User: Which surface of the target, Streptococcus ATP synthase subunit delta, does this 71-residue minibinder cover?

Target: MDKKTQALVEQYARSLVEVAFEQDAVSTIQEEVRQILTVFAETNLKTFLSQVNVTSEAKKESLSFFQESCSVYMNNFLEVISLNDRANILYDVLKLVLELFDQEDNTYDVTVTSASPLSEEQKTRLLTIVSQKFEIKTRRLVEKIDEELIGGFVIKAKNKFVDTSIRSQLQAFKMNLK

Starting binder: MKLTREEIAEINRGFVVARLLIAIARHSDDPEDRAELKRKAREQLDRIERQAGGDDFASERLRRLRRALDA

Modelled complex:
């Protein structure tokens, strides 16, 4: 993504975040952004919105399908996106909105990848350790299973991670947990 | 049997997915890609039908979208 497009993405994302705080609608907009991104993951919408041969009217129509289930704030935002022909960057804008909300609250999802499911007690201990070591608040634990891991686990939050799998332990050993 | 608020919200999201898949298929020039998108849309409509359990809430919309898919 070039610098001009990146600046535009930041402009739209910060504008929506600002509206969310001004209107006391952070929780509402945050959930709506997550739902829209789920639809992006279940369809070819990102590619569709990026195609030059797809008309602005077709792109606007596709975005209108969200209007039945979203707040007036999100719907107004989607209309602005359509009026300025910015549908091609919408995915990146919404991803950044979630990152900006996380930065504002210092609250993050914790992703753990392990070879086998963790017990509820293990999950609780993990969230406490991550909160202390990363100096963040934790929102929820997202568990992923990778049977190819040979012992240990990989944790990610706030662009930080600890890979304690055997294949990574020798390389990351000295990175230390100071 | 009454649908919960969560079940209704999931059904509505499913309709958004189905409508998008149909719209995207209409703009595809590749017959195989178009067929695959239509198959996924049909699967989504079948899922919605099961989630609705015969409730009239979704019946007319399902019929309309199935007709659009088969056209």
């Amino acid at each position: 993504m070039d610098k001009k497009t990146q600046a535009l993405v930041e402009q739209y994302a910060r504008s929506l975040v600002e509206v969310a705080f001004e209107q006391d609608a952070v929780s509402t907009i945050q959930e709506e952004v997550r739902q829209i991104l789920t639809v992006f993951a279940e369809t070819n919408l990102k590619t569709f919105l990026s195609q030059v041969n797809v008309t602005s009217e077709a792109k606007k129509e596709s975005l209108s399908f969200f209007q039945e289930s979203c707040s007036v704030y999100m719907n107004n935002f989607l209309e602005v996106i359509s009026l300025n022909d910015r549908a091609n960057i919408l995915y990146d804008v919404l991803k950044l909105v979630l990152e900006l909300f996380d930065q504002e609250d210092n609250t993050y999802d914790v992703t753990v990848t392990s070879a086998s499911p963790l017990s509820e007690e293990q999950k609780t201990r993990l969230l406490t350790i991550v909160s202390q070591k990363f100096e963040i608040k934790t929102r929820r634990l997202v568990e992923k299973i990778d049977e190819e891991l040979i012992g240990g686990f990989v944790i990610k939050a706030k662009n930080k991670f600890v890979d304690t799998s055997i294949r990574s332990q020798l390389q990351a050993f000295k990175m230390n947990l100071k | 049997m009454k649908l919960t608020r969560e079940e209704i919200a999931e059904i509505n999201r499913g309709f958004v997915v189905a409508r998008l898949l149909i719209a995207i298929a209409r703009h595809s020039d590749d017959p195989e890609d178009r067929a695959e998108l239509k198959r996924k849309a049909r699967e989504q409509l079948d899922r919605i039908e099961r989630q609705a359990g015969g409730d009239d809430f979704a019946s007319e919309r399902l019929r309309r979208l199935r007709r659009a898919l088969d056209a």

Advisor: The binder's first helix lies across a mostly helical patch, where the target's nonpolar Val39, Leu45, Phe48, Phe65 and Phe66 sit alongside polar Thr43 and Asn44 and acidic Glu42, Glu61 and Glu68. All structures here are modeled, and every binding effect is a prediction rather than a measurement.

User: How does binder mutation Leu21→Phe rank against this starting baseline? Leu21, in helix 1, touches target Thr43.

Advisor: Above it in predicted binding, so this candidate becomes the baseline. Phe21 still touches Thr43, while binder Ala23 gains contact with target Phe65, and binder His27 with target Ala58. The larger ring may subtly reseat the helix.

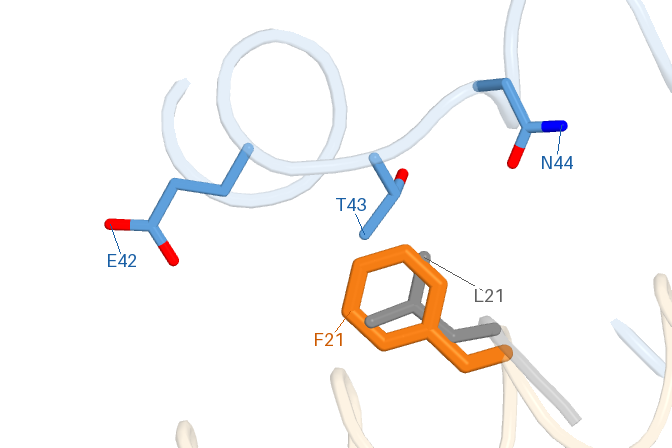
Leu21→Phe, with the old side chain gray, the new one orange, and target Glu42, Thr43 and Asn44 blue. The close-ups each come from a single predicted structure, whose polar contacts are dashed; a bond that most other predictions lack is treated as absent in the text.

User: Does Arg19→Tyr make the binder stickier? This helix 1 arginine rests on target Phe65 and forms a salt bridge with Glu68.

Advisor: No, it is predicted to be far less sticky, with no reliable placement on the target. A rigid aromatic ring may fit poorly where a flexible chain lies.

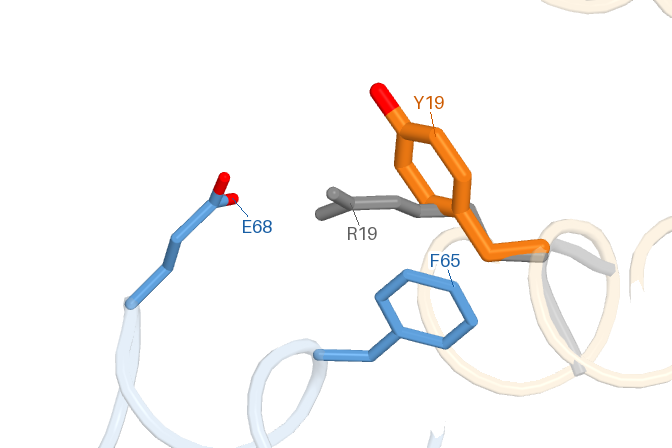
Arg19→Tyr overlaid on the baseline pose, beside target Phe65 and Glu68.

User: Does Phe21→Met + Ala23→Asp give the target a stronger partner? These helix 1 residues touch target Thr43 and Phe65, respectively.

Advisor: No, a far weaker one is expected, and its position is uncertain. A carboxylate against Phe65 is a plausible cause, though the two mutations are not separated.

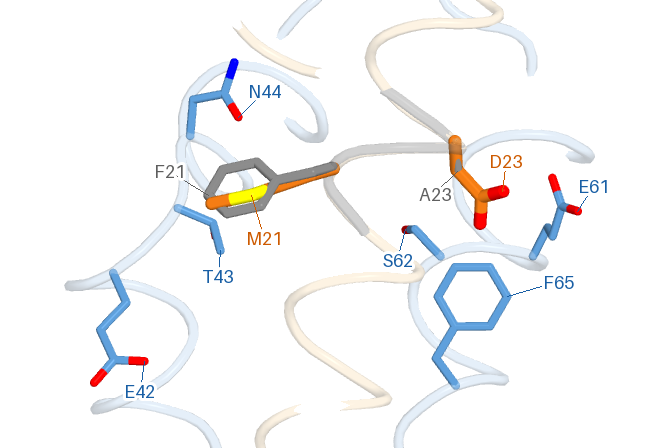
Phe21→Met + Ala23→Asp overlaid on the baseline pose, near target Thr43, Glu61 and Phe65.

User: Where does Ala23→Gly rank? It removes the methyl group touching target Phe65.

Advisor: Far below the baseline in predicted binding, with no dependable pose. Glycine probably both sacrifices that contact and loosens the helix.

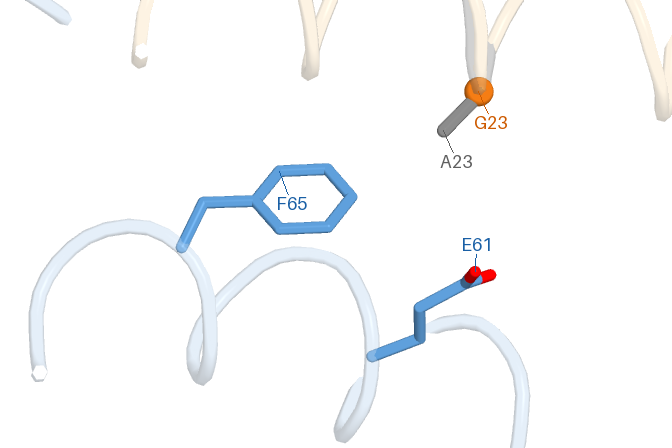
Ala23→Gly overlaid on the baseline pose, beside target Glu61 and Phe65.

User: Is Val17→Met + His27→Ile + Arg61→Tyr stickier? In helix 1, Val17 meets target Val39 and Thr43, and His27 meets target Phe48 and Ala58. Arg61, in helix 3, grazes target Glu68.

Advisor: No, it is predicted to be much less sticky. No trustworthy arrangement emerges, so contacts cannot show which mutation is responsible.

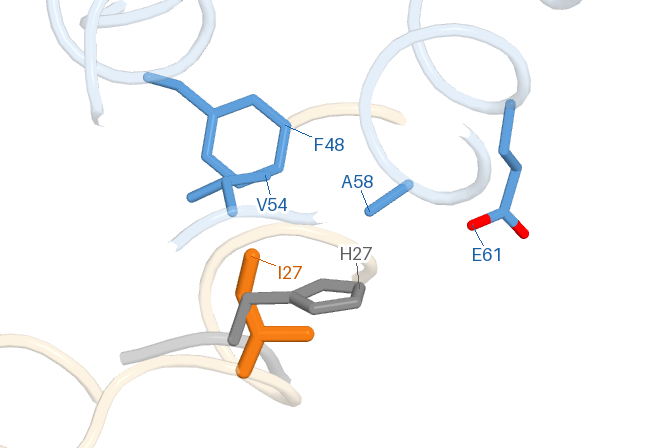
His27→Ile overlaid on the baseline pose, near target Phe48, Val54, Ala58 and Glu61.

User: Would Val17→Thr + Phe21→Asn + Arg61→His make a stronger partner? On the target, Val39 contacts the valine, Thr43 contacts both valine and phenylalanine, and Glu68 just brushes the arginine.

Advisor: No, a far weaker one by prediction, without a convincing bound pose. Making two packing residues polar may make their burial less favorable, although the histidine could also contribute.

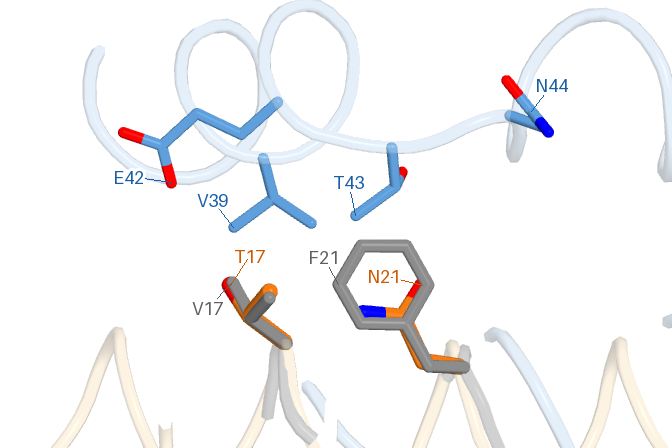
Val17→Thr + Phe21→Asn beside target Val39, Glu42, Thr43 and Asn44.

User: How does Arg13→Leu + Arg19→Glu rank? Arg13, in helix 1, hydrogen-bonds to target Gln35 and lies against it, Thr38 and Val39. Binder Arg19 engages target Phe65 and Glu68.

Advisor: About level in predicted binding, so the baseline stays. Leu13 keeps only Val39, Glu19 keeps only Phe65, and binder Leu20 gains target Thr43. The lost hydrogen bond and salt bridge may be worth little, or new packing may offset them.

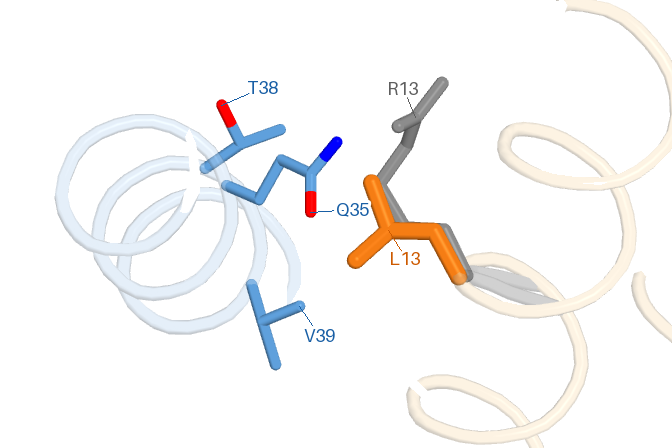
Arg13→Leu beside target Gln35, Thr38 and Val39.

User: Does Val17→Leu alone, at the contact with target Val39 and Thr43, make the binder stickier?

Advisor: No, far less sticky in the model, which cannot place it with confidence. Leucine is also nonpolar, so the problem is probably size or shape.

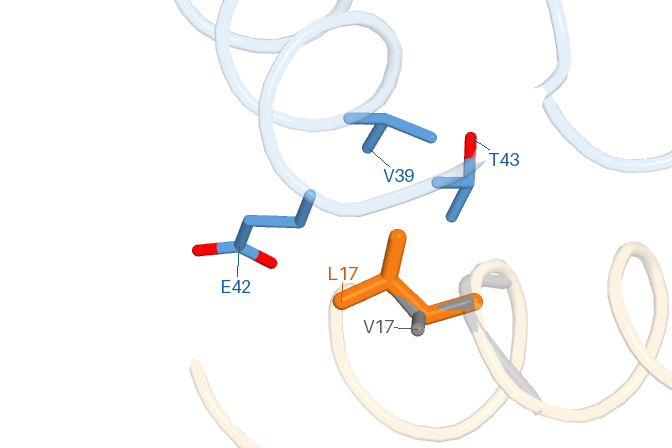
Val17→Leu overlaid on the baseline pose, near target Val39, Glu42 and Thr43.

User: Is Arg19→Lys + Glu32→Ala a stronger partner? Arg19 contacts target Phe65 and Glu68, while Glu32, in binder helix 2, has no lasting target contact.

Advisor: No, it is computed to be roughly equivalent and is not kept. Lysine preserves both packing and salt bridge, as suits another long, positive side chain, and Ala32 makes no steady contact either.

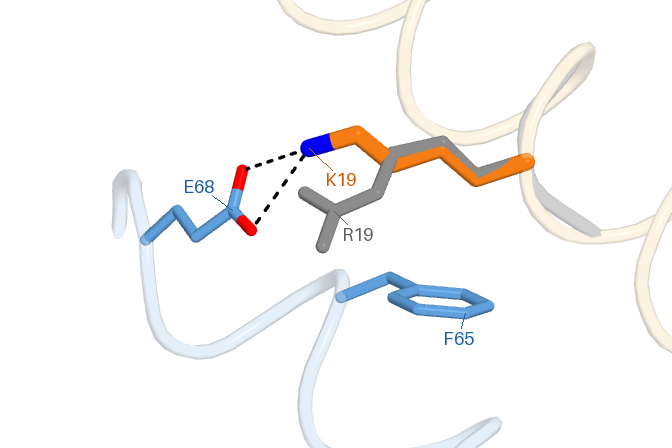
Arg19→Lys beside target Phe65 and Glu68.

User: Where does Ile24→Val rank? This helix 1 isoleucine sits against target Asn44 and Phe48.

Advisor: Below the baseline in predicted binding. Valine, one carbon smaller, keeps Phe48 but loses Asn44, suggesting that reach matters here.

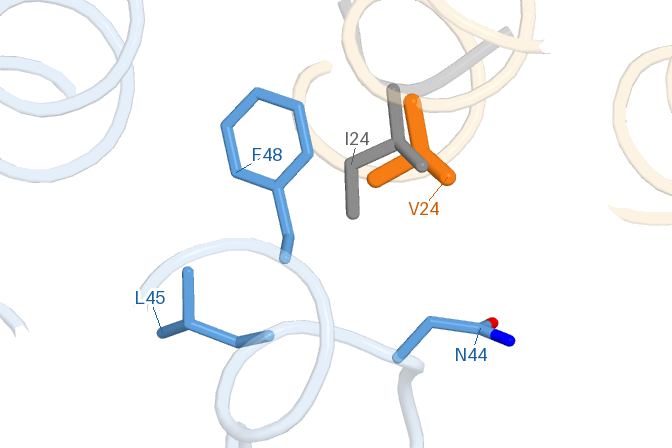
Ile24→Val beside target Asn44, Leu45 and Phe48.

User: Does Arg19→Val + Ser28→Pro add stickiness? Arg19 meets target Phe65 and Glu68, while Ser28, in a binder loop, has no consistent target contact.

Advisor: No, predicted stickiness falls sharply, and the pose is unresolved. Short, branched valine may suit this helical site poorly, or proline may distort the loop.

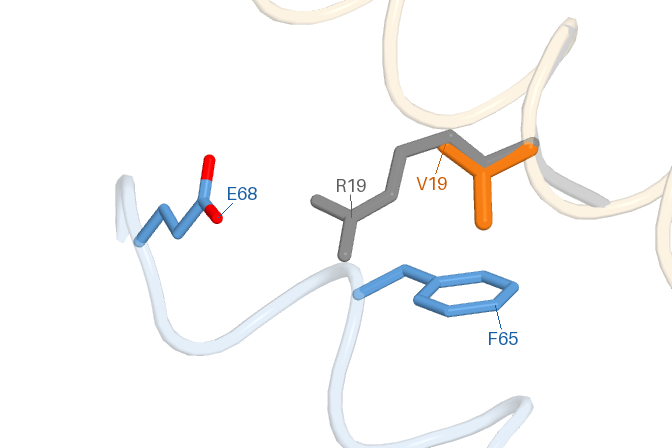
Arg19→Val overlaid on the baseline pose, beside target Phe65 and Glu68.

User: Does Ala23→Leu + Ile24→Phe give the target a stronger partner? The alanine touches target Phe65, and the isoleucine target Asn44 and Phe48.

Advisor: Yes, a far stronger one by prediction, and both mutations join the baseline. Leu23 spans target Phe48, Ser62 and Phe65, while Phe24 keeps the old contacts and adds target Leu45. Binder Asn12 also reaches target Ser69. Larger nonpolar side chains likely fill this aromatic patch more completely, though neither mutation can be credited alone.

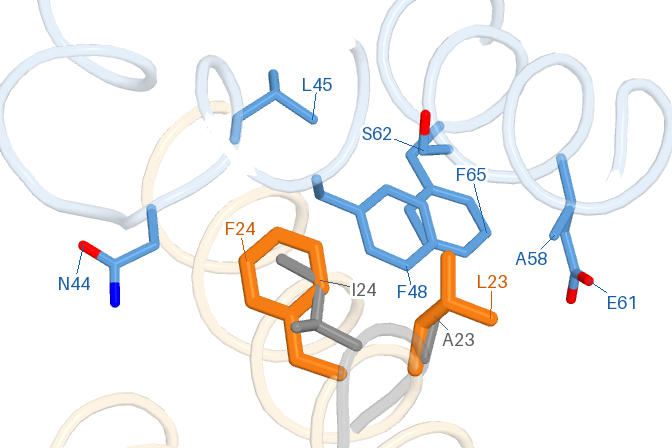
Ala23→Leu + Ile24→Phe among target Asn44, Leu45, Phe48, Ser62 and Phe65.

User: How does Arg13→Glu + Leu20→His + Phe24→Asp, all in helix 1, rank? The arginine contacts target Gln35, Thr38 and Val39; the leucine, Leu45, Ser62 and Phe65; the phenylalanine, Asn44, Leu45 and Phe48.

Advisor: Far below the baseline in predicted binding, with no credible placement. Polar or charged groups probably shed water at a cost this nonpolar surface cannot repay, but each mutation's share is unknown.

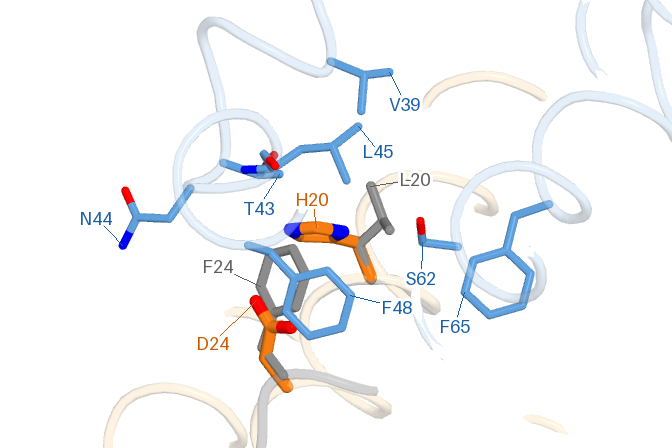
Leu20→His + Phe24→Asp overlaid on the baseline pose, near target Leu45, Phe48 and Phe65.

User: Is Arg19→Gln + Gln44→Arg + Asp56→Pro stickier? Arg19 engages target Phe65 and Glu68. Binder Gln44, in helix 2, and Asp56, in helix 3, lack steady target contacts.

Advisor: Yes, it is predicted to be stickier, and this candidate becomes the baseline. Gln19 keeps Phe65 without the salt bridge, Arg44 forms one with target Glu42, and Pro56 makes no lasting contact. The new charge pair may help, but its effect is not isolated.

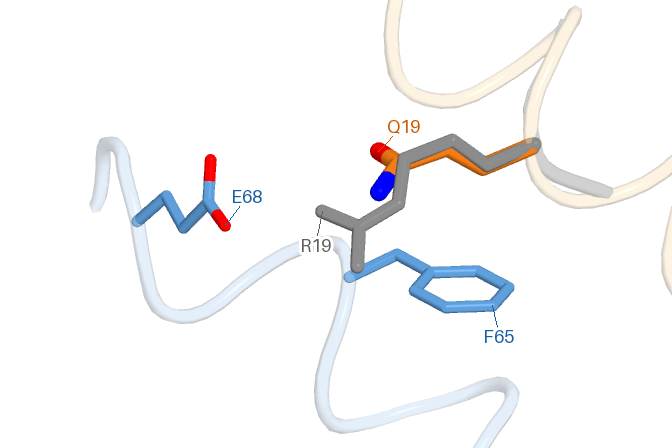
Arg19→Gln beside target Phe65 and Glu68.

User: Would Val16→Ile make a stronger partner? This helix 1 valine nestles against target Val39, Phe65 and Phe66.

Advisor: No, a comparable one is expected, so valine stays. Isoleucine touches the same residues, while binder Asn12 loses target Ser69. The extra carbon seems tolerated without benefit.

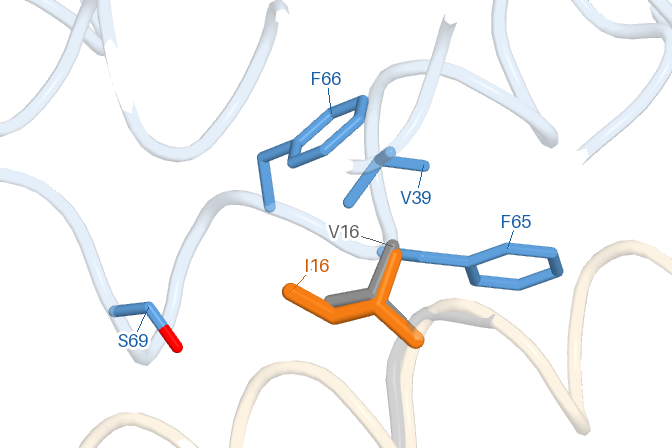
Val16→Ile among target Val39, Phe65, Phe66 and Ser69.

User: Where does Arg47→Glu + Arg61→Lys rank? Arg47, in binder helix 2, has no stable target contact, and binder Arg61 now forms a salt bridge with target Glu68.

Advisor: About level in predicted binding, leaving the baseline unchanged. Lys61 keeps the bridge, Glu47 remains unengaged, and binder Gln19 gains a hydrogen bond to Glu68. Either positive side chain appears adequate at position 61.

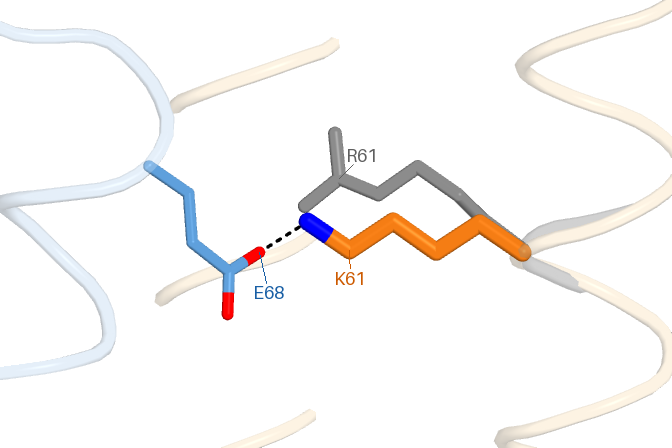
Arg61→Lys beside target Glu68.

User: Which design is best overall?

Advisor: The one carrying Arg19→Gln + Leu21→Phe + Ala23→Leu + Ile24→Phe + Gln44→Arg + Asp56→Pro. Its predicted binding is far better than the start's, and its interface is modeled with confidence.

Final binder: MKLTREEIAEINRGFVVAQLFILFARHSDDPEDRAELKRKARERLDRIERQAGGDPFASERLRRLRRALDA

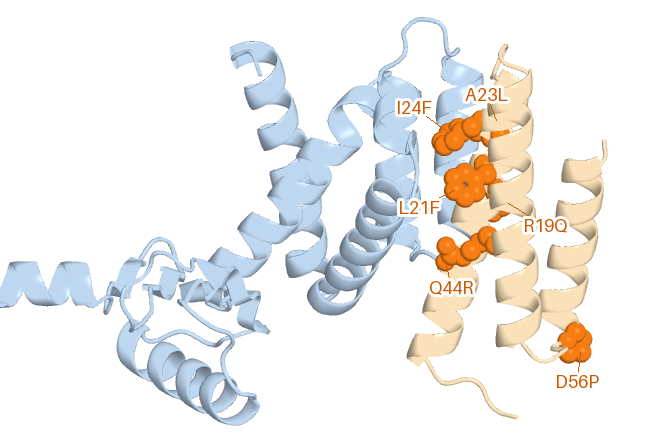
The final complex, with the target pale blue, the binder pale orange, and side chains that differ from the start as orange spheres.

User: What does this target want from a binder?

Advisor: The predictions favor a nonpolar face on binder helix 1, at positions 16, 17, 20, 21, 23 and 24. Leu23 and Phe24 together supply bulk around target Phe48, Leu20 covers target Leu45 and Phe65, and phenylalanine beats leucine at 21. Near target Val39, extra size brings no predicted gain: position 16 accepts valine or isoleucine, while 17 favors valine.

Around that face, binder position 19 appears to suit flexible polar or charged chains, with no need for a salt bridge. In the best design, binder Arg13 and Arg44 pair with target Glu42, Arg26 with target Glu61, and Arg61 with target Glu68, though their individual value is uncertain.

The predictions argue against leucine at 17, tyrosine at 19, and smaller side chains at 23 or 24. Judging from combined mutations only, they also disfavor polar or charged groups within the nonpolar face.